# Designing an antibody against a peptide ABC transporter substrate-binding protein

A methionine in a loop near the target's C-terminus offers a flexible, greasy side chain, and both chains of the starting antibody reach for it. The target is a bacterial peptide ABC transporter substrate-binding protein, possibly just one domain of it. All structures and binding outcomes here are computed, not measured.

Target: MPTIQVEGRGSFQVEEGTKLVLALEDNDVDILHRCGGNARCTTCRVEVLAGDAGPVEEAEAKILDAKGFREENIRLSCQIRVQSDLTVKPVMTATDSGMDPGTRPQD

Starting antibody Fv: VH: QVQLVESGAEVKKPGSSVKVSCKASGGSLSTGAISWVRQAPGRGLEWMGRFRGAKDEANYAQNFPGRVTITADKSTSTVYMELRSLTSDDTAVYYCAREFGTDAVAVWGQGTMVTVSS VL: AIRMTQSPSTLSASVGDRVTITCRASQTIYSRLAWYQQKPGKAPKLLIYDADELMSGVPSRFSGSGSGTEFTLTISSLQPDDFATYYCQQGKQDESYTFGQGTRLEIK

HC and LC mark the antibody's heavy and light chains, each numbered sequentially rather than by an antibody scheme. Every variant is built on the best design so far and compared with it.

## HC F100W and LC Y49L

What is the predicted binding outcome of HC F100W with LC Y49L?

Result: a large reduction. HC F100, in CDR-H3, rests against target L32, M92, S97 and M99; tryptophan trades L32 for D96. In the LC framework, leucine keeps target M92 but loses tyrosine's contacts with T43 and M99. Nearby salt bridges also rearrange. Either mutation could be spoiling the fit around the methionines.

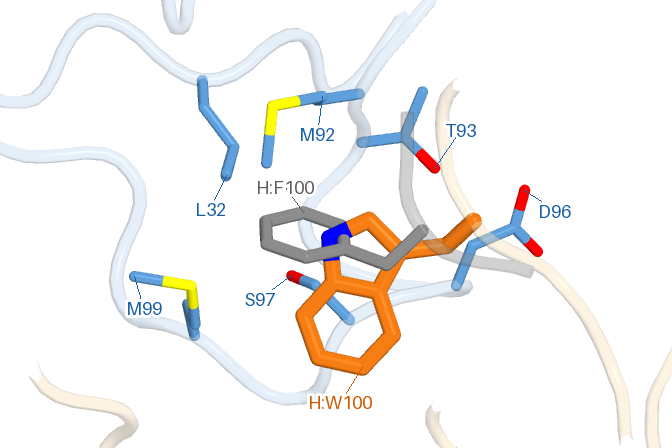
HC F100W near target L32, M92 and M99, with the old side chain gray, the new one orange and target residues blue. In every panel, a dashed line is a polar contact in that particular model; only those that persist from model to model count as bonds in the text.

## HC T31E

Is HC T31E predicted to be deleterious to binding?

Result: no, it is neutral. This CDR-H1 threonine touches target G8 and R9. Glutamate gives up G8 and forms a salt bridge with R9, which may only just repay the cost of shedding water. The starting design stays.

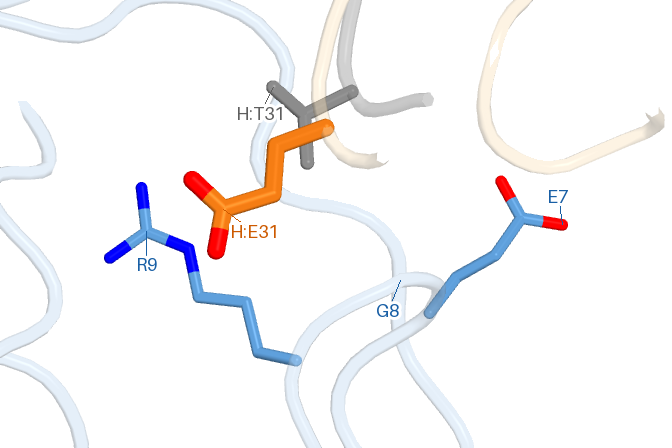
HC T31E beside target E7, G8 and R9.

## HC T102D and LC R32N

Does HC T102D with LC R32N improve predicted binding over the best design so far?

Result: no, it is a large step backward. Beforehand, HC T102 in CDR-H3 grazes target R45 and V91, while LC R32 in CDR-L1 lies against target F69 and pairs with E72. The variant cannot be placed reliably, so its contacts are unknown. Removing a positive charge and adding a negative one near target E72 is a plausible cause.

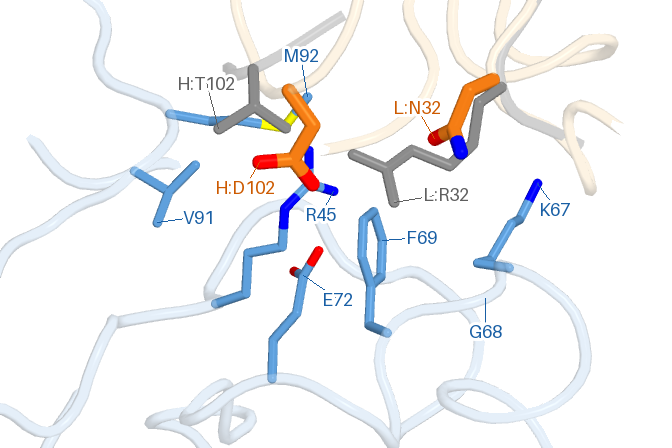
HC T102D and LC R32N laid onto the earlier design's pose, near target R45, F69, E72 and V91.

## HC G26Y and HC F100W

How is binding expected to respond to HC G26Y with HC F100W?

Result: a large reduction. In CDR-H1, glycine brushes target T95, whereas tyrosine finds no steady partner. HC W100 retains only target M99 from phenylalanine's contacts. Tryptophan may be too bulky here, though it is never tested alone.

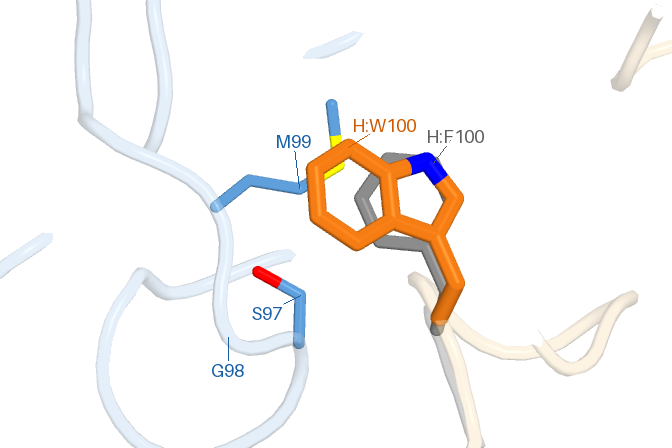
HC F100W near target S97, G98 and M99, with the old binder laid onto the new pose.

## HC G27S

Is HC G27S deleterious to modelled binding?

Result: no, it is neutral, and is not kept. Like glycine, serine at this CDR-H1 position only skims target T95. HC Q1 loses target G98 and HC V2 loses its backbone hydrogen bond to T95, suggesting that these N-terminal contacts matter little.

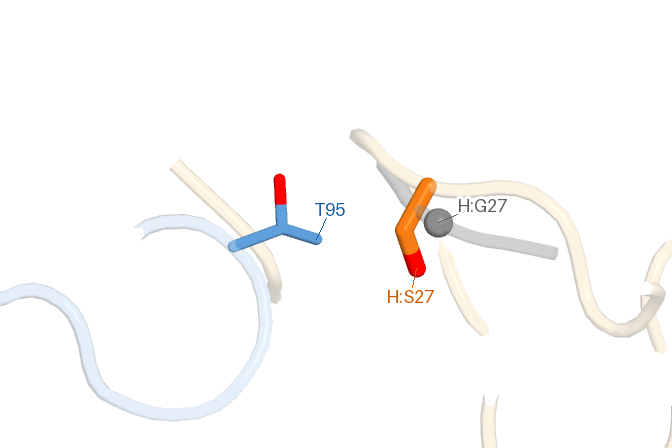
HC G27S beside target T95.

## LC S56D

Is LC S56D a predicted improvement over the best design so far?

Result: yes, an improvement, and it is carried forward. The CDR-L2 serine hydrogen-bonds to target R34. Aspartate makes that a salt bridge, touches target M99 and hydrogen-bonds to the backbone of D100. HC A106 also gains contact with target S97. The short carboxylate appears well placed to satisfy a charge and a backbone donor together.

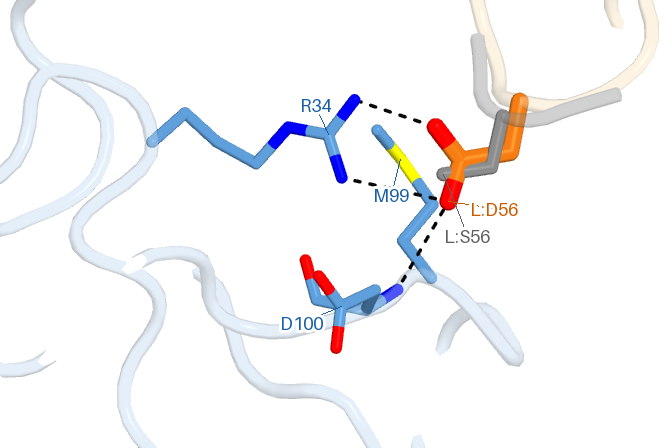
LC S56D with target R34, M99 and D100.

## HC T31E, again

What is the computed binding outcome of HC T31E with LC D56 in place?

Result: no meaningful shift. Threonine here touches only target R9. Glutamate adds a salt bridge to it and reaches target G8, as does HC S30. Extra contacts again bring no clear benefit, and the mutation is set aside.

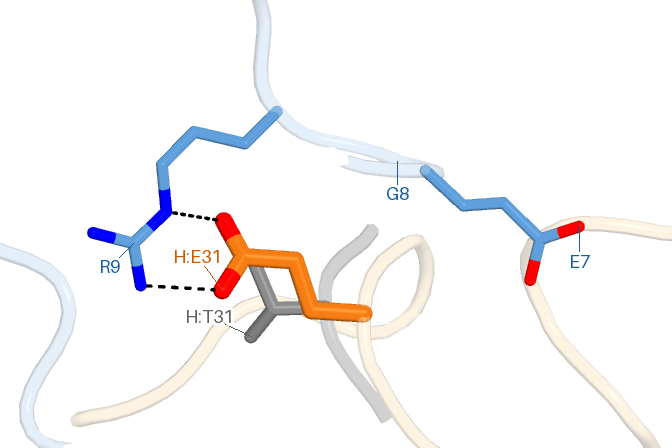
HC T31E near target G8 and R9.

## HC A106V and LC Y49T

Is HC A106V with LC Y49T expected to harm binding?

Result: yes, severely. Valine in CDR-H3 touches target S97, as alanine does. Threonine at LC 49 abandons target T43 and M99 and hardly reaches M92. Losing the aromatic ring probably uncovers the methionines, but crowding by valine may contribute too.

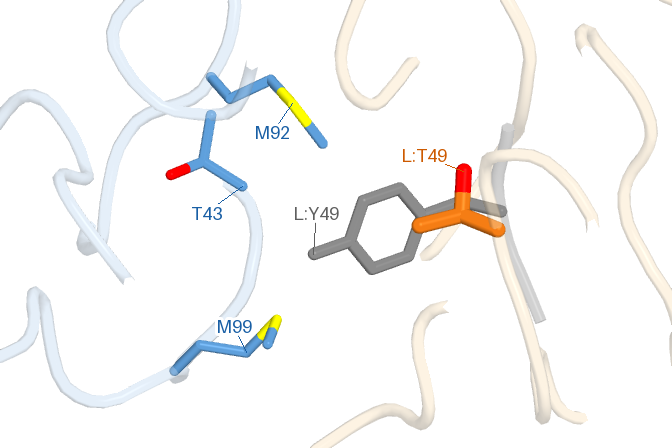
LC Y49T near target T43, M92 and M99.

## HC T31E and HC T102R

Does HC T31E with HC T102R beat the best design so far in predicted binding?

Result: yes, an improvement, and both mutations are kept. HC T102 only grazes target E47 and V91; arginine lies along both and forms salt bridges with E47 and E72. HC E31 touches target G8 and R9, and makes a backbone hydrogen bond with K89. Since HC T31E alone is neutral, arginine reaching the acidic pair is the likely driver, although the mutations may cooperate.

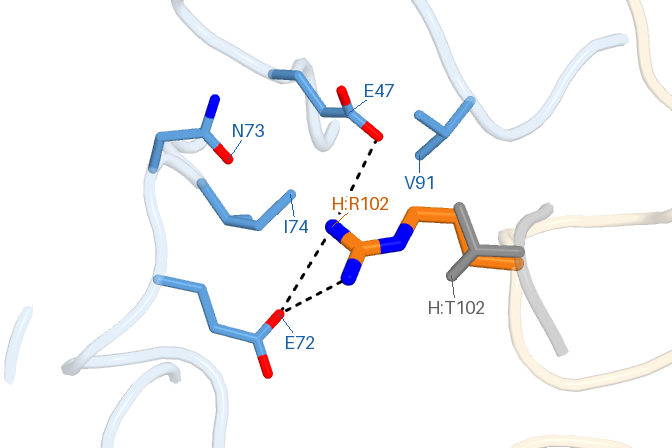
HC T102R among target E47, E72 and V91.

## HC G101Y

What does HC G101Y do to predicted binding?

Result: a large reduction. This CDR-H3 glycine forms a backbone-to-backbone hydrogen bond with target V91. Tyrosine touches V91 but loses the bond, and HC E31 loses its bond to target K89. The main chains probably need a closeness that a bulky ring prevents.

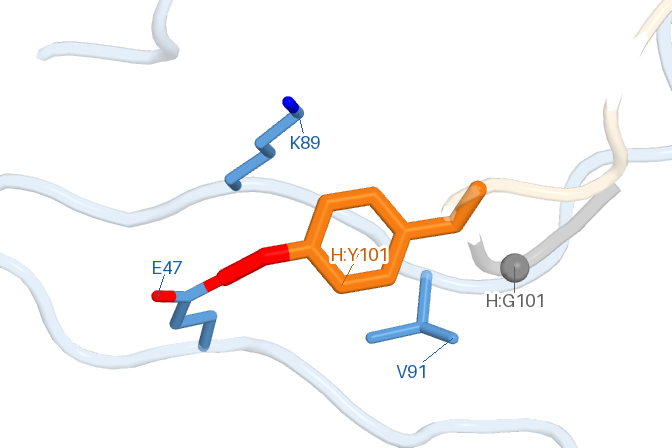
HC G101Y near target E47, K89 and V91, with the old binder laid onto the new pose.

## HC G32E and LC M55F

Is HC G32E with LC M55F predicted to be deleterious?

Result: yes, strongly. HC G32 in CDR-H1 just brushes target K89, while glutamate lands near the like-charged target D96. In CDR-L2, phenylalanine keeps methionine's contact with target M99 and adds S97. Charge repulsion is a reasonable suspect, but the rigid ring is not cleared.

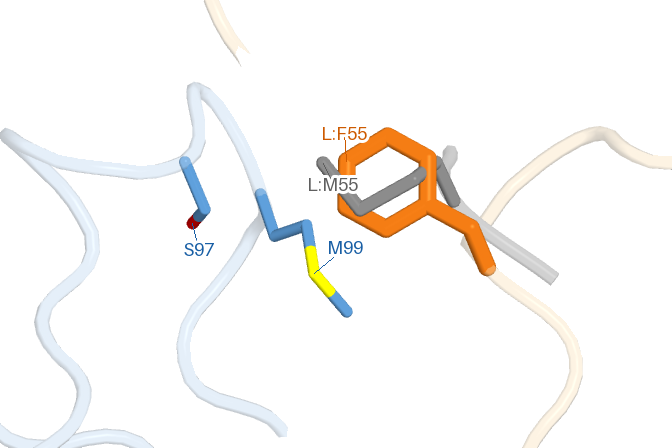
LC M55F beside target S97 and M99.

## LC Y49F

Is LC Y49F expected to bind better than the best design so far?

Result: no, it is on par, so tyrosine stays. Phenylalanine preserves the contacts with target T43, M92 and M99. The hydroxyl seems dispensable, and the poor leucine and threonine variants fit the idea that the ring does the work.

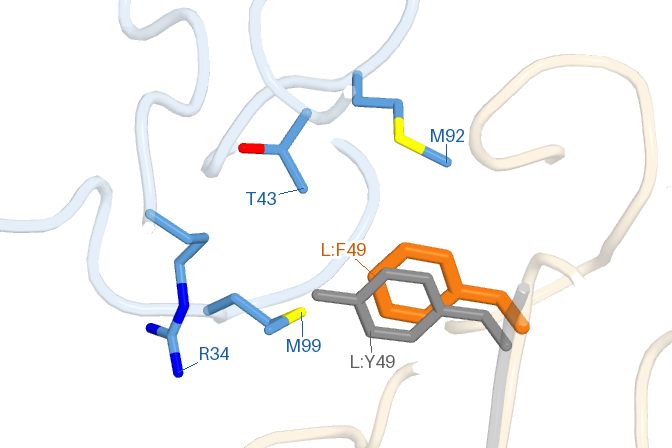
LC Y49F against target T43, M92 and M99.

## HC E99N and LC R32F

What is the modelled binding outcome of HC E99N with LC R32F?

Result: a large reduction. HC 99, in CDR-H3, only skims target D96 with either side chain. LC F32 keeps target F69 but loses arginine's salt bridge with E72 and hydrogen bond to the G68 backbone. HC R102 also loses its bridge to target E47. The missing LC arginine is the likelier cause, since a ring cannot replace its polar bonds.

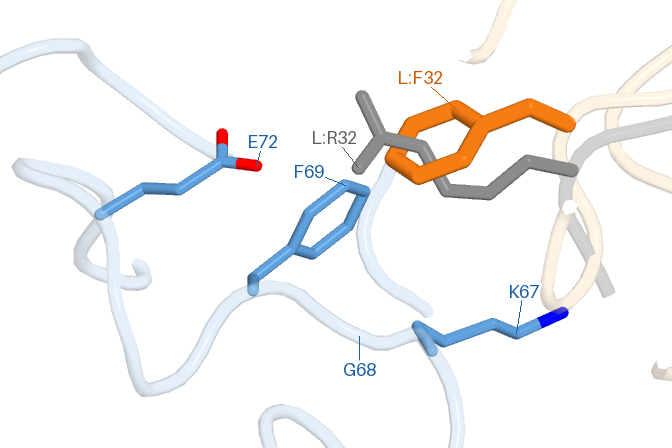
LC R32F near target G68, F69 and E72.

## HC A106Y

Is HC A106Y deleterious to predicted binding?

Result: yes, markedly. Tyrosine touches target S97 just as alanine does, while HC Q1 loses target G98 and HC E31 loses its bond to K89. These contacts do not fully explain the drop. Space may be tight, which would also fit the earlier valine variant.

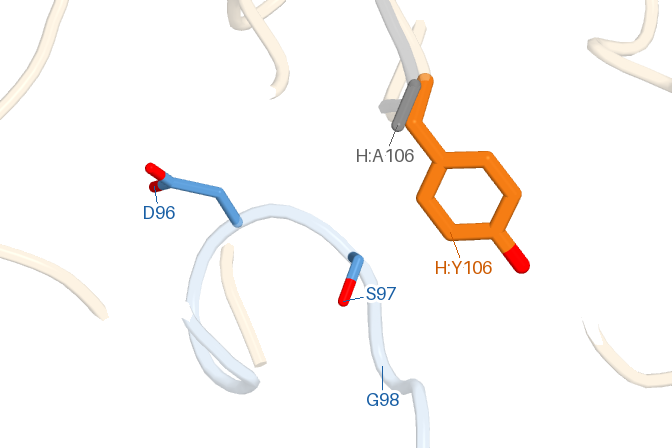
HC A106Y beside target D96, S97 and G98.

## HC G27Q and LC D56E

Does HC G27Q with LC D56E improve on the best design so far in computed binding?

Result: no, it is a large step backward. Glutamine makes firmer contact with target T95 than glycine does. LC E56 keeps target M99 and the R34 salt bridge, but loses the hydrogen bond to the D100 backbone. The longer acid may overshoot, though glutamine could also disturb CDR-H1.

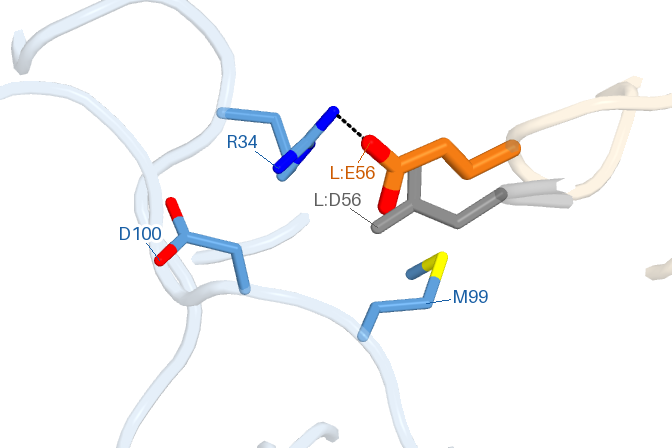
LC D56E with target R34, M99 and D100.

## HC E99L

What binding outcome is predicted for HC E99L?

Result: no meaningful shift, so glutamate stays. Both side chains make only marginal contact with target D96. This tolerance further points to LC R32F as the problem in the variant carrying HC E99N.

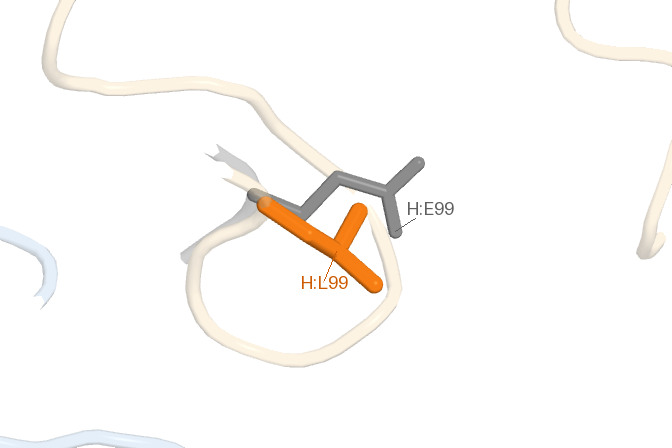
HC E99L, with no target residue close enough to be drawn.

## LC Y30F

Is LC Y30F expected to be deleterious to binding?

Result: no, it is neutral, and is not adopted. Either ring at this CDR-L1 position rests against target G68, so the hydroxyl apparently adds little.

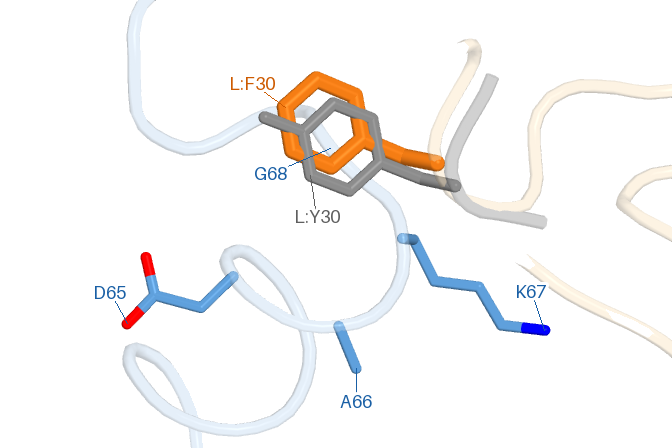
LC Y30F near target K67 and G68.

## HC R98L and LC Y30T

Is HC R98L with LC Y30T a predicted improvement over the best design so far?

Result: no, it is a step backward. Leucine in CDR-H3 still touches target D96 but cannot form arginine's salt bridge, and HC R102 loses its bridge to target E72. LC T30 keeps tyrosine's contact with target G68. The lost charge pairs may explain the decline, but neither mutation is isolated.

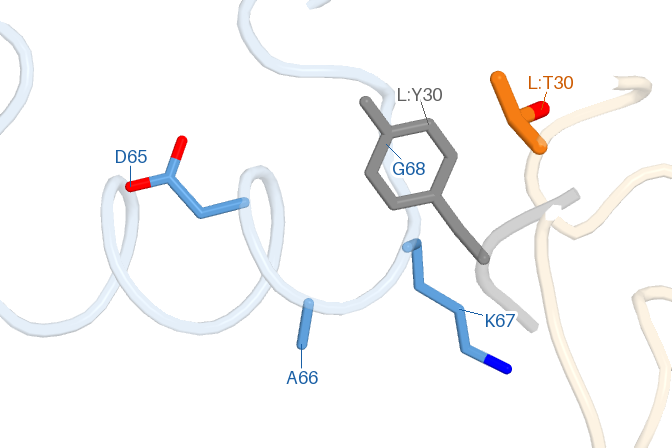
LC Y30T near target K67 and G68.

## What this target wants

The best design overall carries HC T31E, HC T102R and LC S56D. It is predicted to bind far better than the start, with a confidently modelled interface.

Final design: VH: QVQLVESGAEVKKPGSSVKVSCKASGGSLSEGAISWVRQAPGRGLEWMGRFRGAKDEANYAQNFPGRVTITADKSTSTVYMELRSLTSDDTAVYYCAREFGRDAVAVWGQGTMVTVSS VL: AIRMTQSPSTLSASVGDRVTITCRASQTIYSRLAWYQQKPGKAPKLLIYDADELMDGVPSRFSGSGSGTEFTLTISSLQPDDFATYYCQQGKQDESYTFGQGTRLEIK

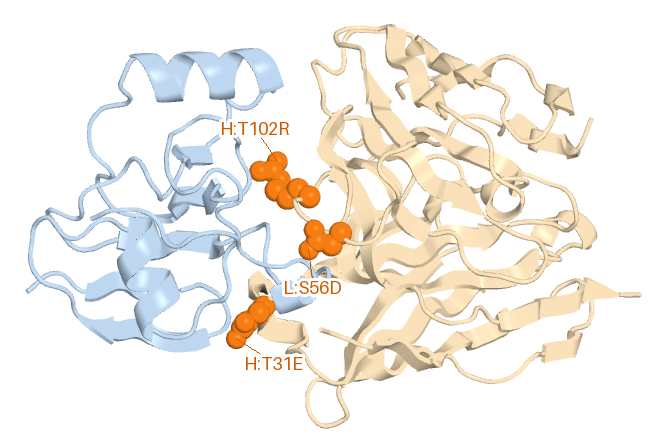
The final complex, with the target pale blue, the binder pale orange and side chains that differ from the start as orange spheres.

The predictions favor a hydrophobic core ringed by matched charges. Around target M92 and M99, they favor keeping phenylalanine at HC 100, tyrosine or phenylalanine at LC 49, and methionine at LC 55. Around that core, they favor aspartate at LC 56 for target R34 and the D100 backbone, and arginines at HC 102 for target E47 and E72, LC 32 for E72, and HC 98 for D96. Glycine at HC 101 and alanine at HC 106 suit spots where space appears tight. HC 31, HC 99 and LC 30 tolerate some change.

The clearest thing to avoid is a bulky ring at HC 101 or HC 106. Paired mutations give less certain warnings against tryptophan at HC 100, losing the LC 49 ring, lengthening LC D56, removing the arginines, and placing acids near target D96 or E72.